Designing a nanobody against a DUF1330 domain-containing protein

The target is a DUF1330 domain-containing protein from Acidimicrobiia: MYRSEYVRMPSSNHKGSAQETKAEDMAGYFVLHTKWHTLERLSEYQQGAQEAVAEYGGKFLVYDVRPEVIEGESEHAATVILEFADLETVKAWYNSPGYQKVLQIRLESSEGIGRFVTNSG

The starting nanobody, numbered sequentially rather than by an antibody scheme: QVQLQESGGGLVQAGGSLRLSCATSTHLSDDYLMAWFRQAPGKEREFVAVLFLDDGRIDYANSVKNRFTISRDNAKNTVYLQMNSLKPEDTAVYYCAAQDLSPRRLFFGEIKNWGQGTQVTVSS

The two are predicted to dock like this:
Amino acid sequence: MYRSEYVRMPSSNHKGSAQETKAEDMAGYFVLHTKWHTLERLSEYQQGAQEAVAEYGGKFLVYDVRPEVIEGESEHAATVILEFADLETVKAWYNSPGYQKVLQIRLESSEGIGRFVTNSG
Amino acid sequence: QVQLQESGGGLVQAGGSLRLSCATSTHLSDDYLMAWFRQAPGKEREFVAVLFLDDGRIDYANSVKNRFTISRDNAKNTVYLQMNSLKPEDTAVYYCAAQDLSPRRLFFGEIKNWGQGTQVTVSS
């Protein structure tokens, strides 16, 4: 007994659009845990990253520079969670010229793990 | 509304040393960081050093690493910047800054608590 929403999905025949959002599409997230060891260019990175996030309609859900570690041994890492319309959009943002322009600052100035994540459905 | 007052600036010859002080109007909790920035004529303000009050983490701009040392008085109301092996390119107005990290956000562009600055001039 499937809902008709699957049948009503638009059949686009042109390249997939990041603006195309289906009612059951899951949001896409960028989840980043980092420890910055060199803060000199932090502001430059943050400005460029925020501009690129805004260009792709993303939202900063979480930014916490002192998350509480309740288990494990990876301490003092900042946590960032960004939300985008879907997984395709977060990947497009990450690979965008605007974000790529400042990405190297973070990669050279910090250590950590970045992940693309989507909701469980 | 933390008020910050720098002192210790002056004229010094290249290779010399100066110690800057930053006194705060009130005791700052461990939720704060203290930082030094500097601004040379015609340039943007740039990061110099930071001290996190919760765990004592310290970081420096590459241009001052191994020459400058940030430290804190045991009374916790004064932060210092010891500047050794000074070069003419260190000439700038040095600003002390404080940022409350209790919101758990770190944006140097959002720092609201700055001192008035103290001039450091390094002659060749």
């Amino acid at each position: 007994m499937y809902r008709s929403e699957y049948v009503r999905m638009p059949s686009s025949n042109h390249k997939g659009s990041a603006q195309e959002t289906k009612a059951e599409d899951m949001a896409g997230y960028f989840v980043l845990h980092t420890k910055w060891h060199t803060l000199e260019r932090l502001s430059e990175y943050q400005q460029g990253a925020q501009e690129a996030v805004a260009e792709y309609g993303g939202k900063f859900l979480v930014y916490d520079v002192r998350p509480e570690v309740i288990e494990g041994e990876s301490e003092h890492a900042a946590t960032v969670i960004l939300e985008f319309a879907d997984l395709e959009t977060v990947k497009a943002w990450y690979n965008s010229p605007g974000y790529q322009k400042v990405l190297q600052i973070r990669l050279e100035s910090s250590e950590g793990i970045g992940r693309f994540v989507t909701n469980s459905g | 509304q933390v008020q910050l007052q720098e002192s210790g600036g002056g004229l010094v010859q290249a290779g010399g040393s100066l110690r800057l002080s930053c006194a705060t109007s009130t005791h700052l909790s461990d939720d704060y960081l203290m930082a030094w920035f500097r601004q040379a004529p015609g340039k943007e303000r740039e990061f110099v050093a930071v001290l996190f009050l919760d765990d004592g983490r310290i970081d420096y701009a590459n241009s001052v690493k191994n020459r400058f040392t940030i430290s804190r008085d045991n009374a916790k109301n004064t932060v210092y910047l010891q500047m050794n092996s000074l070069k003419p390119e260190d000439t700038a107005v040095y600003y002390c800054a404080a940022q409350d990290l209790s919101p758990r956000r770190l944006f140097f562009g959002e720092i609201k608590n700055w001192g008035q600055g103290t001039q450091v001039t390094v002659s060749s």

Nothing here is measured in a lab: every structure and every outcome is a computer prediction.

1. The binder's Phe107, in CDR3, rests against the target's Gln46 and Tyr63. Does Phe107→Leu leave the binding affinity intact? No, predicted affinity drops sharply. The variant cannot be placed on the target with confidence, so there are no new contacts to read. Leucine is hydrophobic too, which suggests that the size or flat face of the ring matters here. The starting design remains the running best.

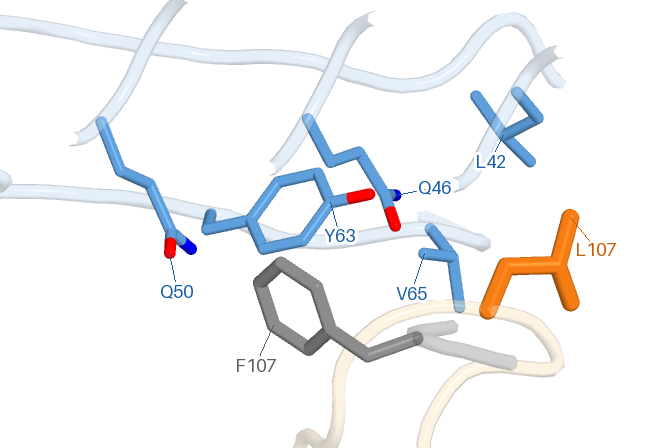
Phe107→Leu near the target's Gln46, Gln50 and Tyr63, with the old side chain gray, the new one orange and target residues blue. Each close-up shows one of several predicted models, with close polar atoms joined by dashes; the text goes by what most predictions agree on, which may be fewer bonds.

2. Next door, the binder's Leu106 touches the target's Leu42 and hydrogen-bonds through its backbone to Gln46 and Tyr63. Does the nanobody bind better with Leu106→Val? No, it is predicted to bind far worse, and Leu106 stays. Again no reliable complex emerges. Valine is shorter and branches close to the backbone, so it may disturb the loop shape those bonds require.

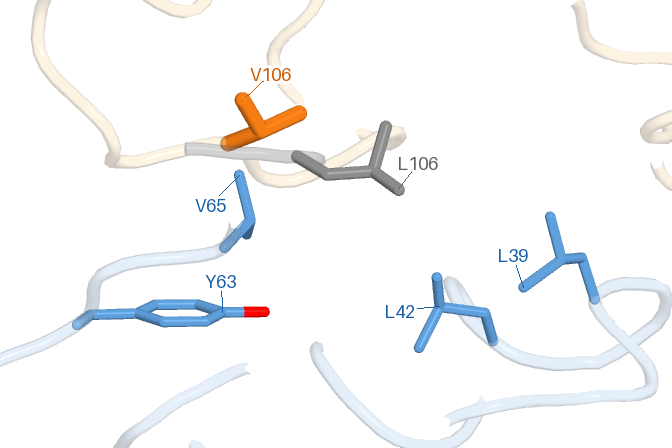
Leu106→Val beside the target's Leu39, Leu42, Tyr63 and Val65.

3. In CDR2, the binder's Asp59 hydrogen-bonds to the backbone of the target's Leu39. What is the verdict on Asp59→Ile: tighter, looser or the same binding? Much tighter, by prediction, and this becomes the running best. Ile59 lies against Leu39 and also reaches the target's His37. The binder's Phe52 lets go of Leu39, while its Phe108 gains the target's Leu42. Covering a leucine with a nonpolar side chain is probably worth more than a hydrogen bond that requires stripping water from a charged group.

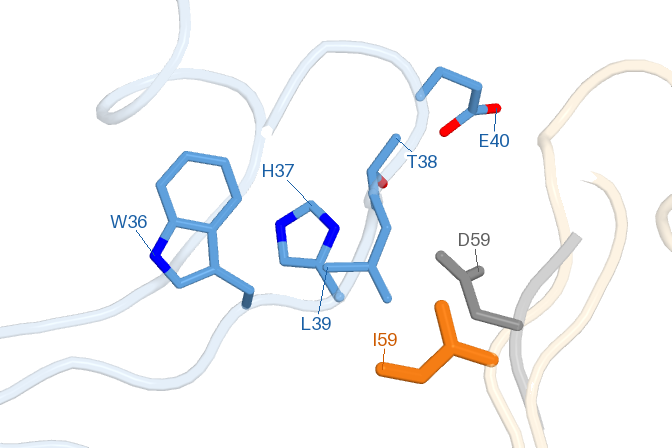
Asp59→Ile along the target's His37, Thr38 and Leu39.

4. The binder's Arg57, also in CDR2, only grazes the target's Lys35 and Ala77. Does affinity survive Arg57→Trp? It does, and is actually predicted to increase, so Trp57 joins the running best. The indole settles against the target's Lys35 and His76. Nearby, the binder's Asp55 gains a salt bridge to the target's Arg66 as Asp31 loses one, and Asp54 fits less snugly against that arginine. The likely benefit is a broad contact surface in place of a positive charge beside a lysine.

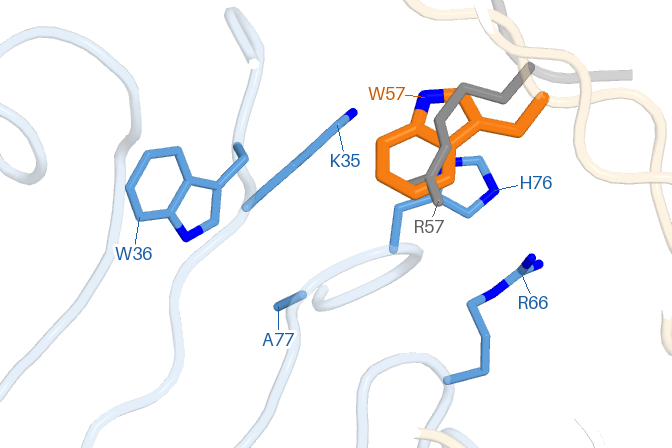
Arg57→Trp among the target's Lys35, Arg66, His76 and Ala77.

5. The binder's Phe108 covers the target's Leu39 and Leu42. Is binding better with Phe108→Glu? No, the prediction is far worse, and the phenylalanine is kept. Glu108 makes a backbone hydrogen bond to the target's Gln46, and the binder's Phe107 reaches Gln50, but position 108 loses both leucines. A carboxylate is presumably a poor partner for this greasy patch.

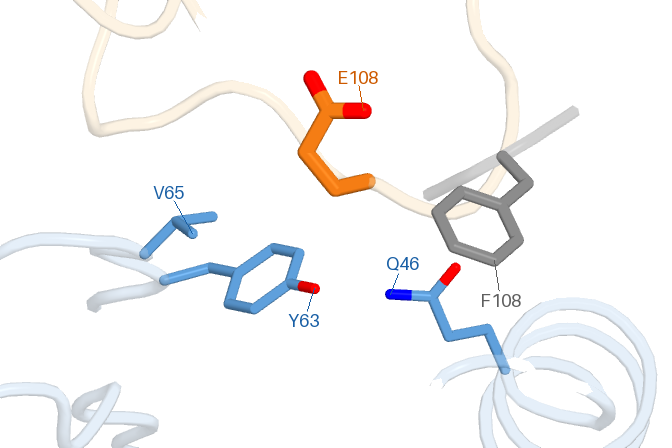
Phe108→Glu near the target's Gln46, Tyr63 and Val65, with the old binder laid onto the new pose.

6. The binder's Val50, in CDR2, just brushes the target's Leu39, while Phe108 contacts both Leu39 and Leu42. Does Val50→Ile + Phe108→Ile give tighter, looser or unchanged binding? Looser in the prediction, so neither is kept. Ile50 now meets Leu39. Ile108 leaves Leu39, touches the target's Leu42 and Ser43, and makes a backbone hydrogen bond to Gln46, while the binder's Phe107 reaches Gln50. Isoleucine may be too small to span both leucines, though the two replacements cannot be judged separately.

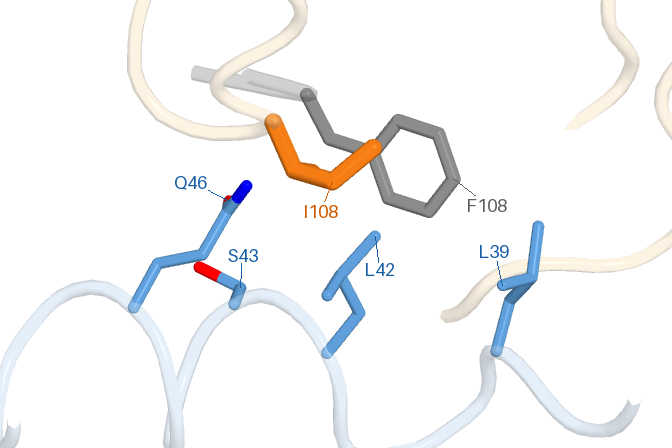
Phe108→Ile beside the target's Leu39, Leu42, Ser43 and Gln46.

7. The binder's Ile59 sits against the target's His37 and Leu39. Does Ile59→Pro leave affinity intact? No, computed affinity falls, and Ile59 stays. Proline keeps Leu39 but misses His37, and the binder's Trp57 loses the target's Lys35. The binder's Phe52 returns to Leu39 and the backbone of its Tyr60 bonds to the target's Thr38, without making up the difference. Proline's short reach and constrained backbone probably suit this position less well.

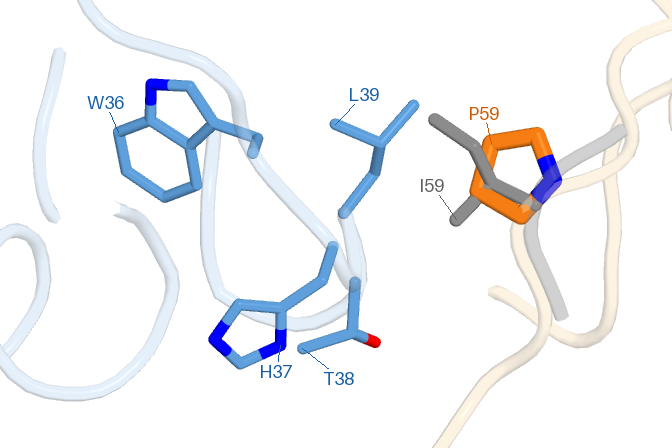
Ile59→Pro next to the target's Trp36, His37, Thr38 and Leu39.

8. With the same contacts to the target's His37 and Leu39 at stake, does the nanobody bind better with Ile59→Gln? No, it is expected to bind much worse, and the running best is unchanged. Gln59 hydrogen-bonds to the backbone of His37 and touches the target's Thr38 and Leu39, while the binder's Trp57 again loses Lys35. As with aspartate, a polar group seems to serve poorly here even when it finds a bonding partner.

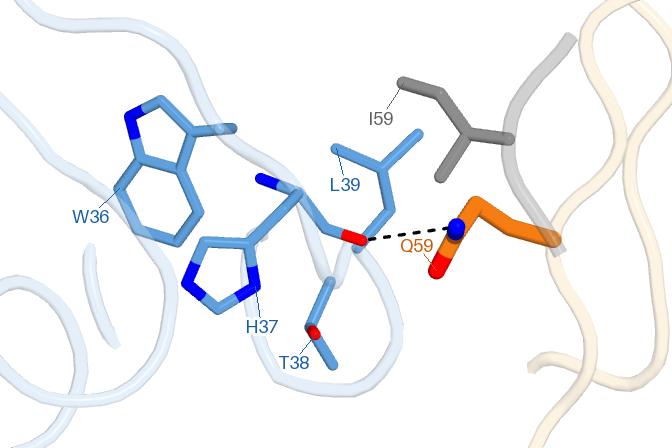
Ile59→Gln alongside the target's His37, Thr38 and Leu39.

9. The binder's Trp57 leans on the target's Lys35 and His76. What is the verdict on Trp57→Thr: tighter, looser or the same? Predicted binding is looser, so tryptophan remains. Thr57 only skims the target's Arg66 and His76, although the binder's Phe52 gains contact with Arg66 and its Asp55 with His76. Threonine is uncharged too, so tryptophan's advantage probably involves filling space as well as avoiding a positive charge.

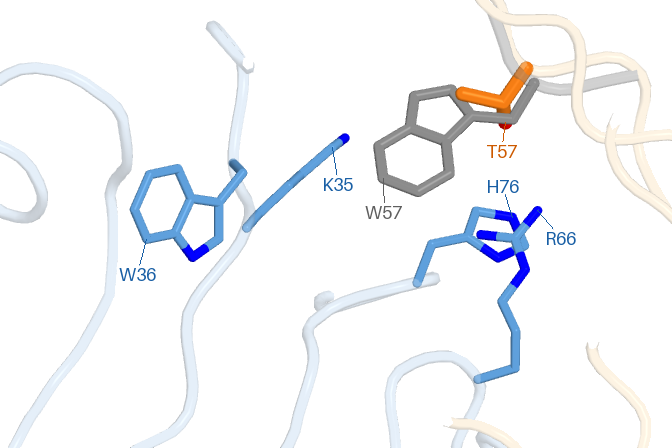
Trp57→Thr near the target's Lys35, Arg66 and His76.

10. The binder's Phe107 still rests on the target's Gln46 and Tyr63. Now that Ile59 and Trp57 are present, does Phe107→Leu leave affinity intact? No, predicted affinity drops, though less steeply than in round 1, and Phe107 is retained. Leu107 moves over to the target's Leu39, Leu42 and Val65 and takes over the backbone bond to Gln46 from the binder's Leu106, which now lies against Gln46 and Tyr63. The binder's Arg104 loses its backbone bond to Val65, and Arg105 leaves Tyr63. The ring appears to hold CDR3 in position.

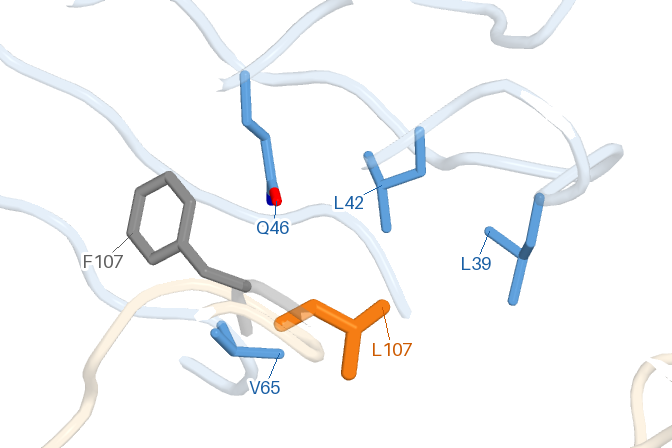
Phe107→Leu among the target's Leu39, Leu42, Gln46 and Val65, with the old binder laid onto the new pose.

11. The binder's Ile59 contacts the target's His37 and Leu39. Its Arg104, in CDR3, lies against the target's Asp64, forms a salt bridge with it, and bonds backbone to backbone with Val65. Is binding better with Ile59→Arg + Arg104→Leu? No, it is predicted to be far worse, and both are discarded. No trustworthy binding arrangement is found. The pair puts a charge beside a leucine and removes one from a salt bridge, and either could be responsible.

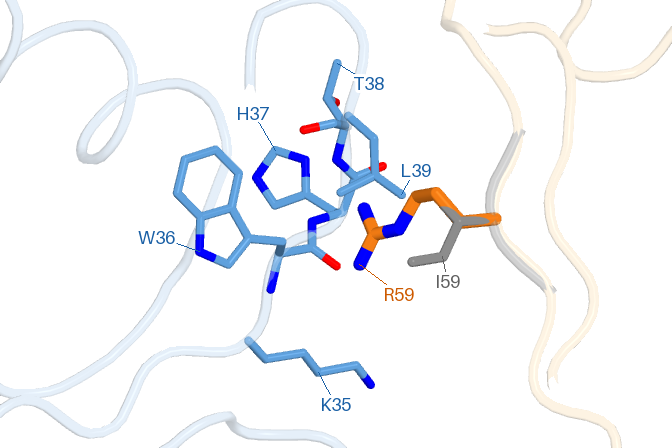
Ile59→Arg near the target's Lys35, His37 and Leu39, with the variant laid onto the earlier design's pose.

12. The binder's Arg104 holds the target's Asp64 and Val65, and the backbone of its Leu106 bonds to the target's Gln46 and Tyr63. Is binding tighter, looser or the same with Arg104→Ile + Leu106→Asn? Looser, as modelled, and the running best stands. Ile104 has no lasting contact, and Asn106 touches Tyr63 without the backbone bonds. The binder's Arg105 leaves Tyr63 to pair with Asp64, and its Phe107 loses Gln46 and Tyr63. CDR3 seems to have slipped, but the blame cannot be divided between the replacements.

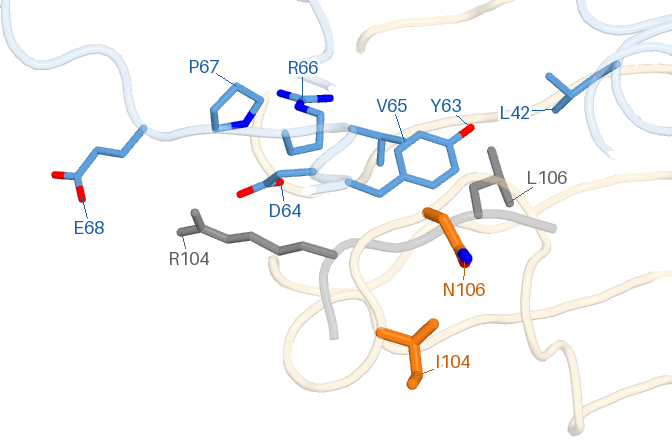
Arg104→Ile + Leu106→Asn near the target's Tyr63, Asp64, Val65 and Arg66.

13. The binder's Trp57 contacts the target's Lys35 and His76, while Leu106 makes its backbone bonds to Gln46 and Tyr63. Does Trp57→Arg + Leu106→Phe preserve affinity? No, a large drop is predicted, and neither is carried forward. Phe106 keeps those bonds and adds contact with the target's Val65. Arg57 brings its positive charge close to Lys35, and the binder's Asp55 loses its bonds to the target's Arg66 and His76, while Asp31 regains Arg66. Undoing round 4 probably explains part of the loss, but Phe106 is not tested alone.

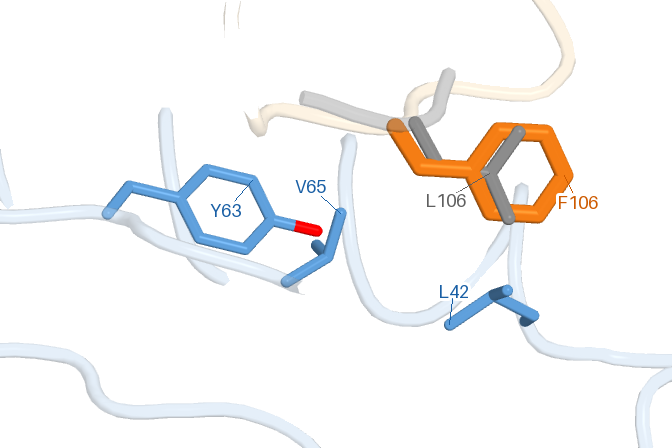
Leu106→Phe beside the target's Leu42, Tyr63 and Val65.

14. The binder's Arg104 has its salt bridge to the target's Asp64 and its backbone bond to Val65. Does the nanobody bind better with Arg104→Gln? No, predicted binding is far worse, so arginine stays. Gln104 finds no consistent partner, and the binder shifts on the target. Its Arg105 abandons the target's Tyr63 for Asp64, and its Leu106 loses the backbone bonds to Gln46 and Tyr63. This single replacement suggests that the salt bridge from position 104 aligns the loop in a way that one from position 105 cannot.

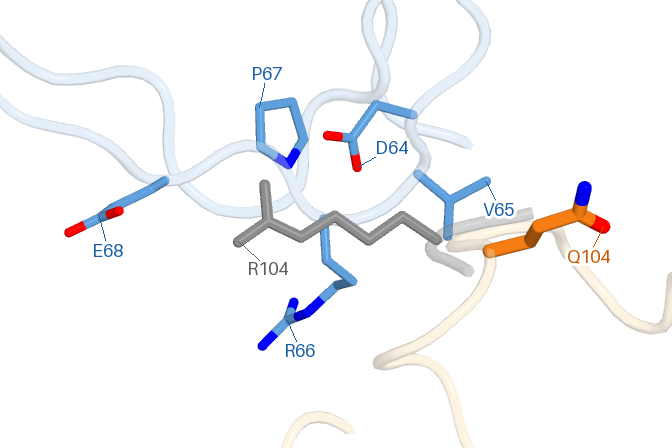
Arg104→Gln near the target's Asp64, Val65 and Glu68.

15. In CDR3, the binder's Gln99 has no regular contact with the target, while Phe107 rests on the target's Gln46 and Tyr63. What is the verdict on Gln99→Met + Phe107→Tyr: tighter, looser or the same? Tighter, according to the prediction, and both enter the running best. Tyr107 keeps the ring's contacts and adds a hydrogen bond to the target's Gln50. The binder's Ile59, Tyr60 and Asn62 also gain contact with the target's Thr38. The new hydroxyl is a plausible contributor, but Met99, though still without a stable contact, could act indirectly, so neither earns the credit alone.

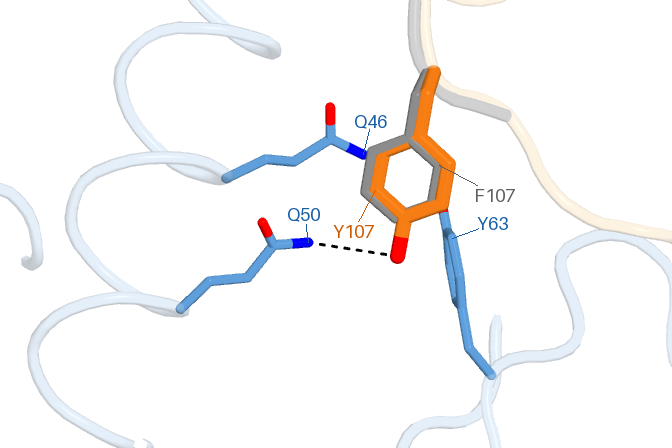
Phe107→Tyr beside the target's Gln46, Gln50 and Tyr63.

The best design overall carries Arg57→Trp + Asp59→Ile + Gln99→Met + Phe107→Tyr. It has a confidently modelled interface and is predicted to bind far better than the starting nanobody.

Its sequence is: QVQLQESGGGLVQAGGSLRLSCATSTHLSDDYLMAWFRQAPGKEREFVAVLFLDDGWIIYANSVKNRFTISRDNAKNTVYLQMNSLKPEDTAVYYCAAMDLSPRRLYFGEIKNWGQGTQVTVSS

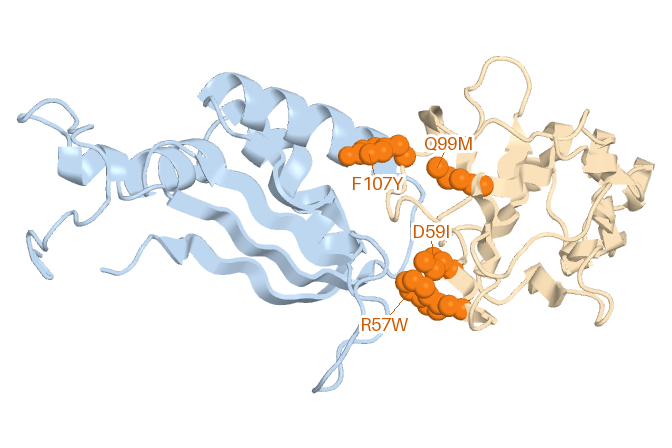
The final complex, with the target pale blue, the binder pale orange and the side chains that differ from the start as orange spheres.

What does this target want from a binder? The predictions favor nonpolar cover for its Leu39 and Leu42, supplied by the binder's Ile59 and Phe108 alongside Leu106 and the framework's Phe47. They favor a large aromatic side chain at binder position 57, against the target's Lys35 and His76, and another at 107, against Gln46 and Tyr63, where tyrosine can also reach Gln50. Arginine at binder position 104 pairs with the target's Asp64 and, in the final design, Glu68, and appears to keep the CDR3 backbone aligned for hydrogen bonding. The binder's Asp54 and Asp55 complement the target's Arg66, though neither is varied.

The predictions disfavor polar residues or proline at binder position 59, arginine or a small residue at 57, valine at 106, leucine at 107, an acid at 108, and losing the charge at 104. A new hydrogen bond looks most promising when the existing nonpolar contacts are preserved.